The starting design was a 70-residue minibinder that lay against CoA transferase subunit A, pairing one of its strands with a strand of the target and resting two helices nearby.

Target sequence: MYTMIQAGSMGVPFTSTLGYAGTDILERRPDDFKIIENPFDSQERTVVAKAMNPDVAIFHGLKGDRLGNVLVQKHGEELLLAQASRRVIVTVEEIVNSVDFEDSDGWFIPAIHVSAVVHAPLGAHPTGVPGLYDADEDRINEYVKASGTDESFGKYLNRYVFEVGSHQQYLELVGLRPELEAVAR

Starting binder sequence: GREREIDIVVLAHSFPPLPALAAILFIERENFDLSSDDRRRIVREIAEAARRRDYVGGRYLVRVRVRVER

Structure prediction before any mutation:
């Protein structure tokens, strides 16, 4: 999937890849990967990955501003995904007046690639964000247990997603209150 | 048309990306021209796709393709 997104971000219909040494990807996903002859060396064949251009991309970032600029965690695929996608929704920990493109705490994504910025403090919960908050292991264990059957997973989704009316209600449900936690120190 | 396919990719850490699922449910106006039922179905499909992933460290891509009626 990464190579397909990379091709999509570059605006090419496909790209060659060096990372697919196993031939089973060609059997498992024949509509996405093919072998072609190298046009510059007729004795060489290469695997190509079809470009992917999602209709919607969604990811979580660190900061956003009203122009739609965002700052995300380093070393991820957020920028490539944003560049490849038609619409991009970014949840962020903090809304700021202006995102600094030189901020060393993350990677900058220009507003031209972003369709919506949504304020969601603690929004990676139950996983953590390095430097901001740790993973909530109790809530992760609850998810792992709930995922064991279709019935328990359906109840989990109802409780934490469908029956929650806002992000603030989610935070209250899991016992997190970002503004109250800062004060209650 | 009569039906369309929506291709959605989420960059998730490990488990269902709850903020992303919530964002789909709460961004109603002007985005995507989707019914409330369509959004709920998309959320369920993303959650099921994430559920089938074995946990590995780091962030990963979850893709769903959903047919919706128009």
């Amino acid at each position: 999937m990464y190579t397909m997104i990379q091709a999509g971000s570059m605006g090419v219909p496909f790209t060659s890849t060096l990372g697919y040494a196993g031939t089973d990807i060609l059997e498992r996903r024949p509509d996405d990967f093919k072998i072609i002859e190298n046009p510059f060396d007729s004795q060489e064949r290469t695997v190509v990955a079809k470009a992917m251009n999602p209709d919607v991309a969604i990811f979580h970032g660190l900061k956003g501003d009203r122009l739609g600029n965002v700052l995300v965690q380093k070393h991820g695929e957020e920028l490539l995904l944003a560049q490849a996608s038609r619409r991009v929704i970014v949840t962020v920990e903090e809304i700021v007046n202006s995102v600094d493109f030189e901020d060393s705490d993350g990677w900058f994504i220009p507003a031209i690639h972003v369709s919506a910025v949504v304020h969601a403090p603690l929004g990676a919960h139950p996983t953590g964000v390095p430097g901001l908050y740790d993973a909530d292991e109790d809530r992760i264990n609850e998810y792992v247990k709930a995922s064991g059957t279709d019935e328990s997973f359906g109840k989990y989704l109802n409780r934490y997603v469908f029956e929650v009316g806002s992000h603030q209600q989610y935070l209250e449900l899991v016992g997190l209150r970002p503004e109250l936690e800062a004060v209650a120190r | 048309g009569r039906e369309r396919e929506i291709d959605i990719v989420v960059l998730a850490h490990s488990f269902p990306p709850l903020p992303a699922l919530a964002a789909i449910l709460f961004i109603e106006r002007e985005n995507f021209d989707l019914s409330s039922d369509d959004r709920r179905r998309i959320v369920r499909e993303i959650a099921e796709a994430a559920r089938r992933r074995d946990y590995v460290g780091g962030r990963y891509l979850v893709r769903v393709r959903v047919r919706v009626e128009r």

Binder residues D7, V9 and L11 made backbone hydrogen bonds along the target's D55, V56 and I58. In the following loop, F15 and P16 met target Y143, while the binder's second helix covered target F153, L157 and F162. All structures and binding effects described here were computed, and none was measured.

The first mutant carried A22L, and we would expect it to bind more strongly than the starting design. In the binder's first helix, alanine had made no steady contact, whereas leucine reached target V161 and Y170, plausibly burying more nonpolar surface. This mutant became the current lead.

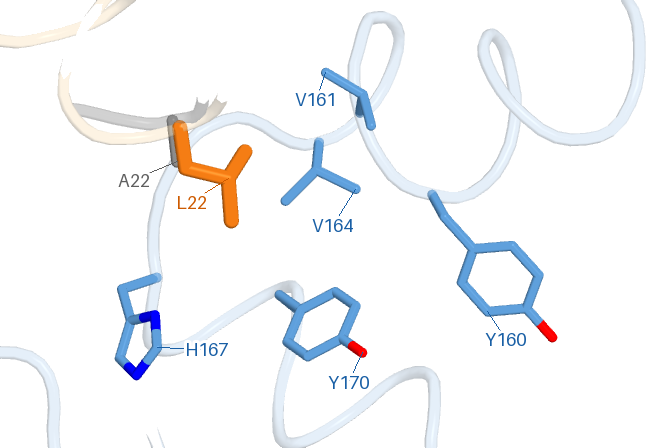
Binder replacement A22L, with the old side chain in gray, the new one in orange and target residues including V161 and Y170 in blue. Dashes in these pictures mark polar contacts in a single prediction; some don't hold up in repeat predictions, and the text doesn't count them.

Combining L11F with L25E brought a predicted loss of affinity against the current lead. On the pairing strand, phenylalanine kept the backbone bond to target I58 but exchanged contact with target F59 for G76. In the first helix, glutamate gave up leucine's nonpolar contact with target V161. The pose shifted, and either replacement could have been responsible.

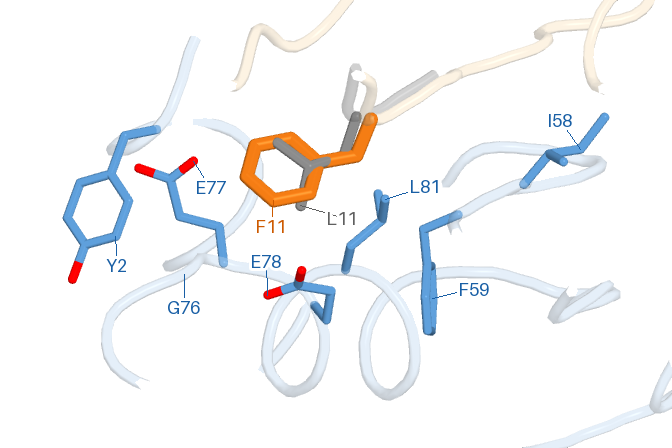
L11F beside target I58, F59, G76, E77 and E78.

The R51T mutant was predicted to bind far less avidly than the current lead. From the second helix, arginine had touched target S147 and F153, hydrogen-bonded to the backbone of S147 and T149, and formed a salt bridge with D150. Threonine met only target Y143 and S147, suggesting that it was too short to span this site.

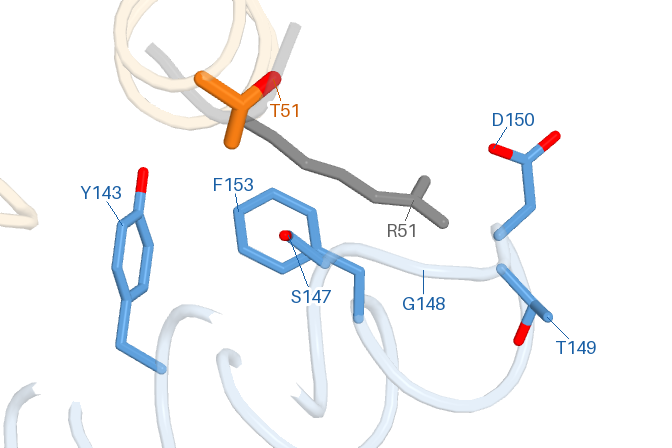
R51T near target Y143, S147, D150 and F153.

The I8R mutant showed greatly reduced binding in the model, relative to the current lead. Isoleucine had rested on target V56. Arginine lay against target M52 and P54 and took over the backbone bonds to D55 and V56 from binder D7. The strand had apparently slipped in register as the pose shifted.

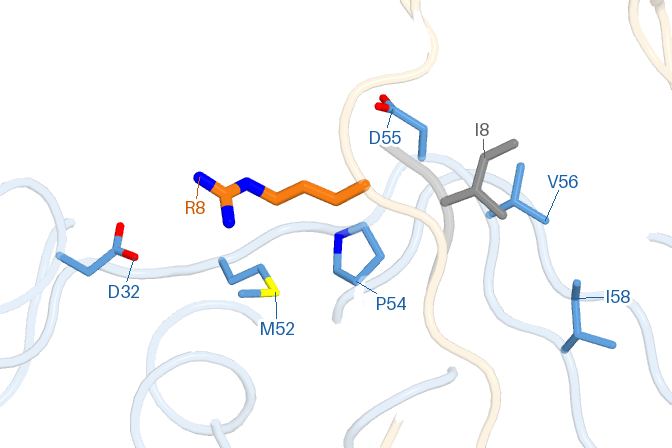
I8R alongside target M52, P54, D55 and V56.

For S14P with E30D, binding was expected to be weaker than the current lead's. In the loop, proline settled on target T127, which serine had only grazed. In the first helix, the shorter aspartate lost a marginal contact with target R87. Proline may have constrained the loop, but these small contact changes offered no clear explanation.

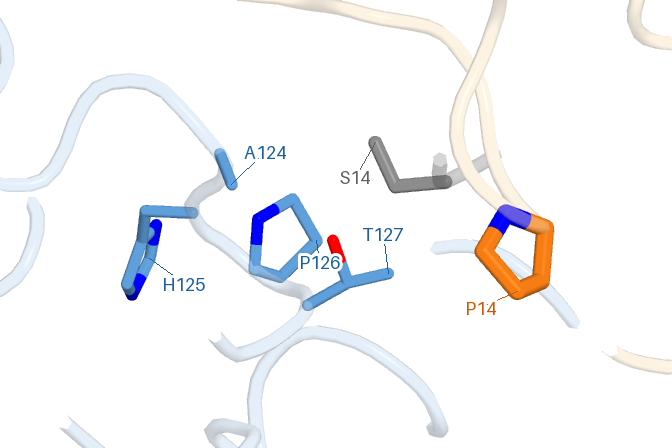
S14P next to target A124, H125, P126 and T127.

Pairing S14Y with V43W gave a large predicted loss against the current lead. Tyrosine reached target T127, I140 and Y143, while tryptophan in the second helix traded valine's contact with target F162 for V161. The binder moved, and its I8 and V10 lost their hold on target V56 and I58. The added bulk seemed to come at the strand's expense.

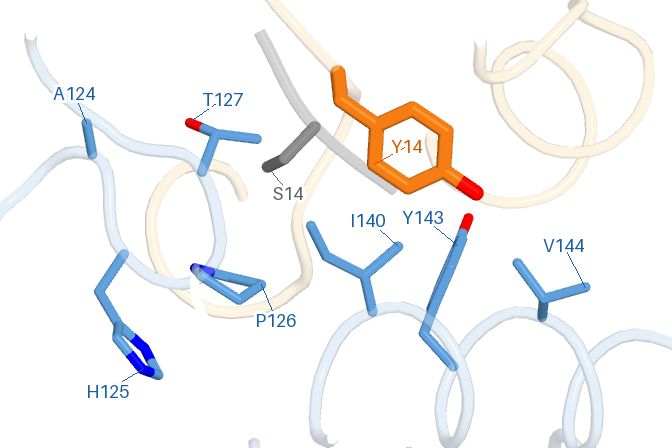
S14Y among target T127, I140 and Y143.

The mutant bearing P19L and V43L was likely, by prediction, to bind much less avidly than the current lead. At the start of the first helix, position 19 switched from target G123 to I58, while L43 kept target F162 and added V161. Binder H13, P16 and L25 each lost a contact, though neither replacement could be singled out as the cause.

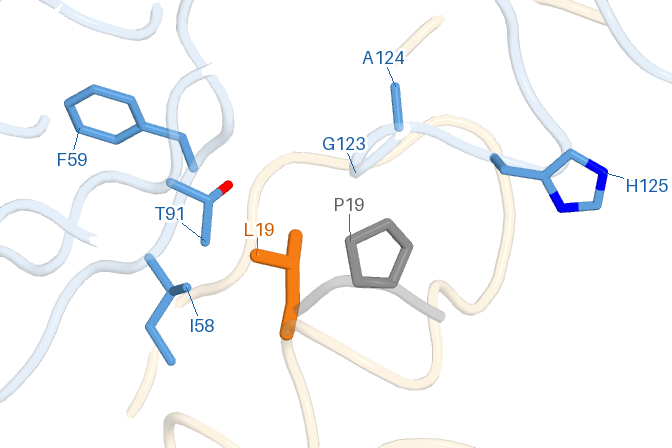
P19L near target I58, T91 and G123.

L11Q together with L22I showed reduced modelled binding compared with the current lead. Glutamine preserved the strand pairing and the contact with target F59 but no longer lay against E77 and E78. In a shifted pose, isoleucine left target V161 and Y170 and merely brushed I58, I89 and T91. Polarity at position 11 or altered branching at 22 could each have loosened the fit.

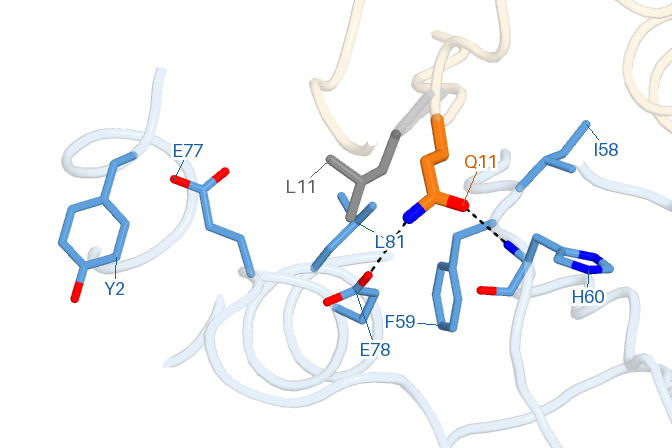
L11Q beside target I58, F59, E77 and E78.

For R51V, we would expect much weaker binding than the current lead's. Valine touched target Y143 and S147, and its backbone hydrogen-bonded to Y143, but arginine's polar network and its contact with target F153 were gone. As with threonine, a short, branched side chain appeared to lack the necessary reach.

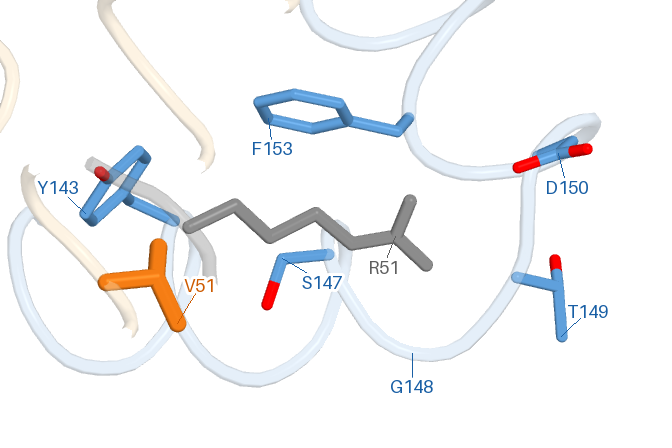
R51V near target Y143, S147, D150 and F153.

F15W with R29L produced a predicted gain in affinity over the current lead. In the loop, phenylalanine had touched target Y143, and the broader tryptophan ring covered V144 as well. Binder position 29, in the first helix, made no steady contact before or after. The pose shifted, bringing binder L11 onto target L81 and binder H13 onto target H75. Tryptophan offered the more visible explanation, but its effect was not isolated. Both replacements joined A22L in the current lead.

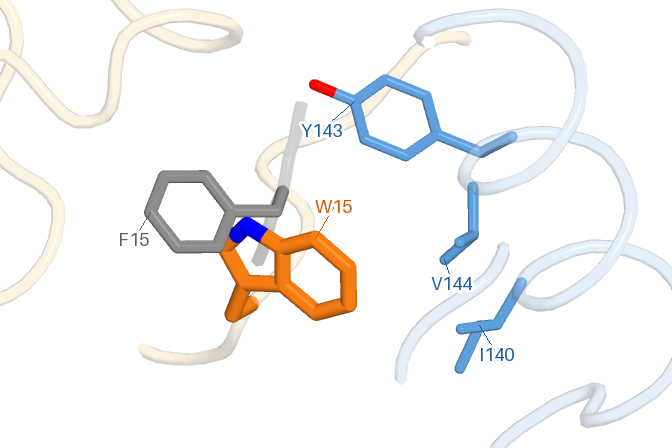
F15W by target I140, Y143 and V144, with the old binder superimposed on the new pose.

The P19V and A20M mutant was predicted to bind far less avidly than this lead. Valine retained proline's contacts, now target P126, Y156 and Y170, and added Y160. Methionine kept target G123 and Y170 but exchanged alanine's contact with H125 for H167. Binder I24 and I27 lost contacts farther along the helix, suggesting that crowding at its start had displaced it.

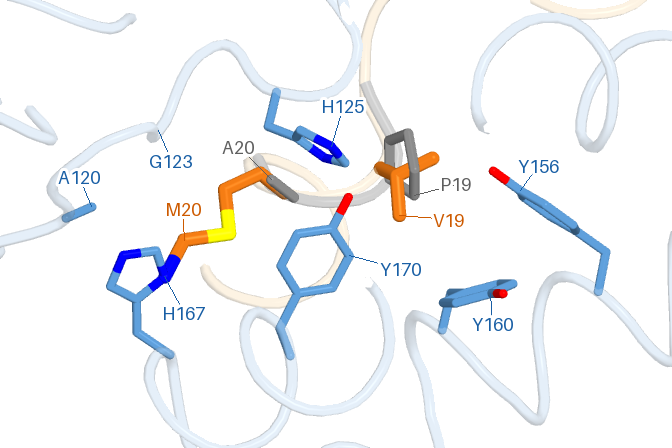
P19V and A20M among target G123, H125, Y156, Y160, H167 and Y170.

P19I with A20G showed essentially unchanged binding in the model, and the current lead was retained. Both new residues made backbone hydrogen bonds with target H125, and isoleucine added target Y143 to proline's contacts. Glycine, however, surrendered alanine's packing against target G123, H125 and Y170. The gains and losses may have cancelled.

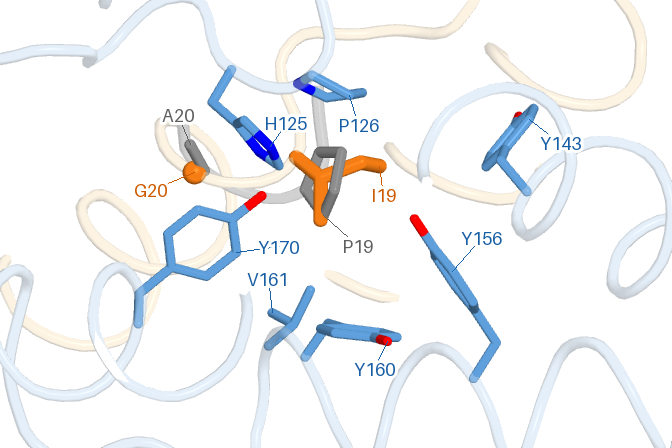
P19I and A20G near target H125, P126, Y143, Y156 and Y170.

For L61M, expected binding was on par with the current lead's. On the second strand, leucine had only skimmed target M1 and I5, whereas the flexible methionine settled against both and against E77. Binder R59 gained a salt bridge to target E78, but binder L11 and H13 lost contacts. The exchange appeared even, and the replacement was not kept.

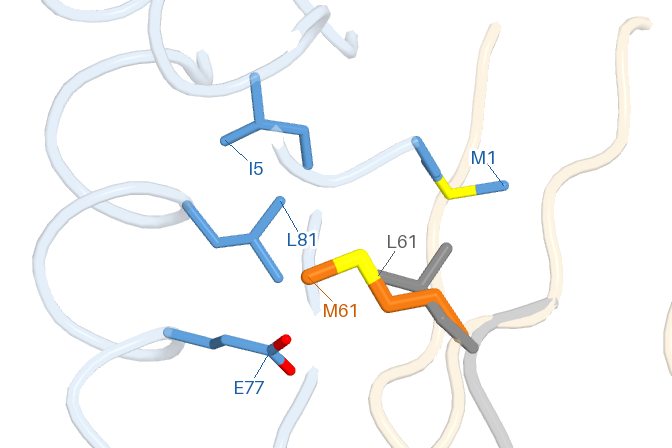
L61M beside target M1, I5, E77 and L81.

A23R led to a predicted loss of affinity against the current lead. Alanine in the first helix had scarcely reached target Y160 and V161, while arginine lay across V161, V164, S166 and H167 and hydrogen-bonded to the last. Yet binder P19 lost target Y156, and binder A20 lost target H125 and Y170. The long side chain may have unseated the start of the helix.

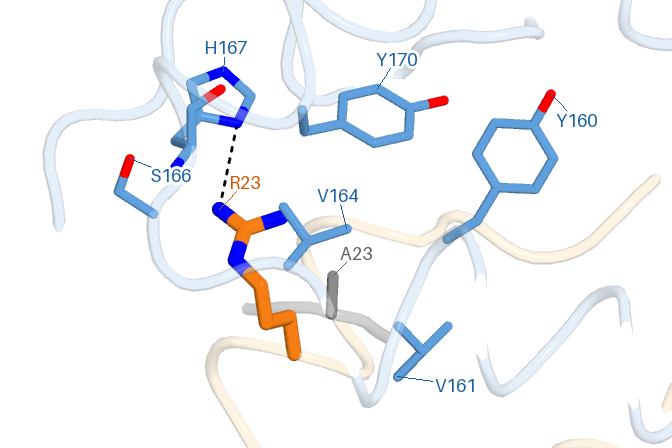
A23R alongside target V161, V164, S166 and H167.

The A20Y and E28L mutant was computed to bind much less avidly than the current lead. Tyrosine gained target A120 and a hydrogen bond to H167 but, like methionine before it, lost H125. Later in the same helix, leucine kept glutamate's contact with target I89 and dropped V118. Binder H13 also lost hydrogen bonds to target H75 and E78. Bulk at position 20 was again a plausible cause, though not a separable one.

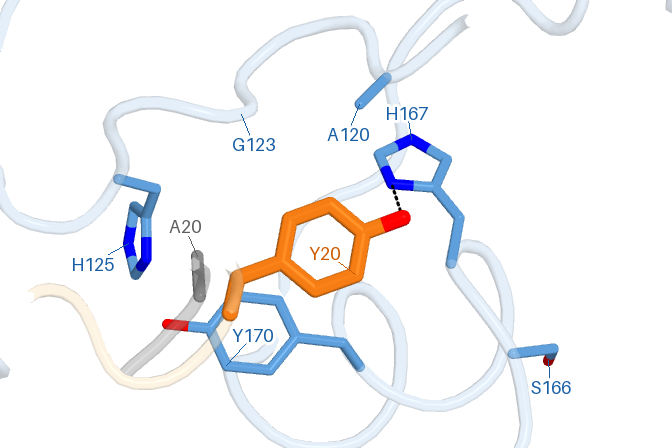
A20Y among target A120, G123, H125, H167 and Y170.

P19V with R51Q showed improved modelled binding over the current lead, and both replacements were kept. Valine has the amide hydrogen that proline lacks, and it formed a backbone bond with target H125 while trading Y170 for Y143. Glutamine lost arginine's hydrogen bonds and salt bridge but touched target Y143, S147 and, unlike threonine or valine at that position, F153. This suggested that reach mattered more than charge there, although the share of each replacement remained unknown.

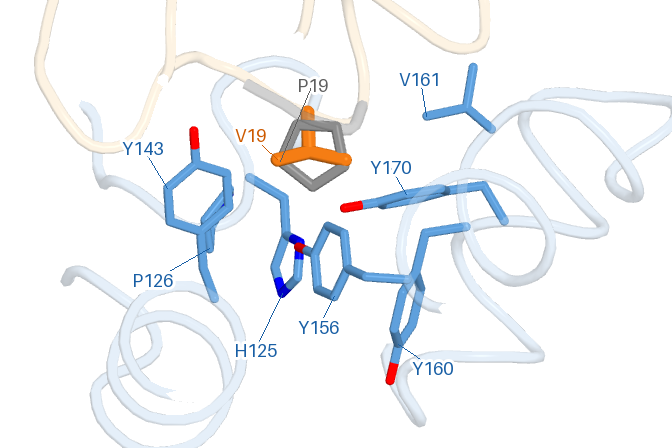
P19V near target H125, P126, Y143, Y156 and Y170.

This mutant, carrying F15W, P19V, A22L, R29L and R51Q, was the best design overall. It was predicted to bind far better than the starting design, with a confidently modelled interface.

Final binder sequence: GREREIDIVVLAHSWPPLVALLAILFIELENFDLSSDDRRRIVREIAEAAQRRDYVGGRYLVRVRVRVER

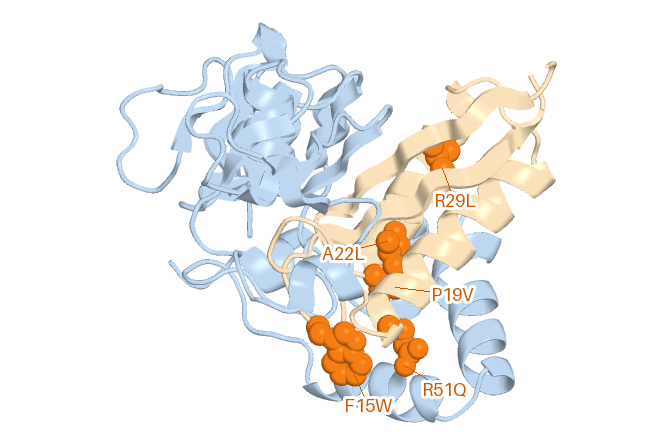
The final complex, with the target in pale blue, the binder in pale orange and side chains that differ from the start as orange spheres.

The predictions favored a binder whose residues 7 to 11 paired in register with target D55 to I58, presenting aliphatic side chains at positions 8 to 11. Beyond the strand, they favored a broad aromatic ring at position 15 against target Y143 and V144. The first helix sat best with valine at 19 and a small residue at 20, both bonded through the backbone to target H125, followed by nonpolar L21, I24 and L25 over the target's I58 and T91. Leucine at 22 helped in the early pose, although it was not among the final contacts. The second helix covered target F153, L157 and F162, with a side chain at 51 long enough to reach F153.

The predictions disfavored short, branched residues at binder position 51 and arginine at 8 or 23. On the less certain evidence of paired replacements, they also disfavored bulk at 20, phenylalanine or glutamine at 11, proline or tyrosine at 14, and larger side chains at 43. New contacts at one residue were often accompanied by losses elsewhere, so the fit of the whole strand and helices was a better guide to predicted affinity than the reach of any single side chain.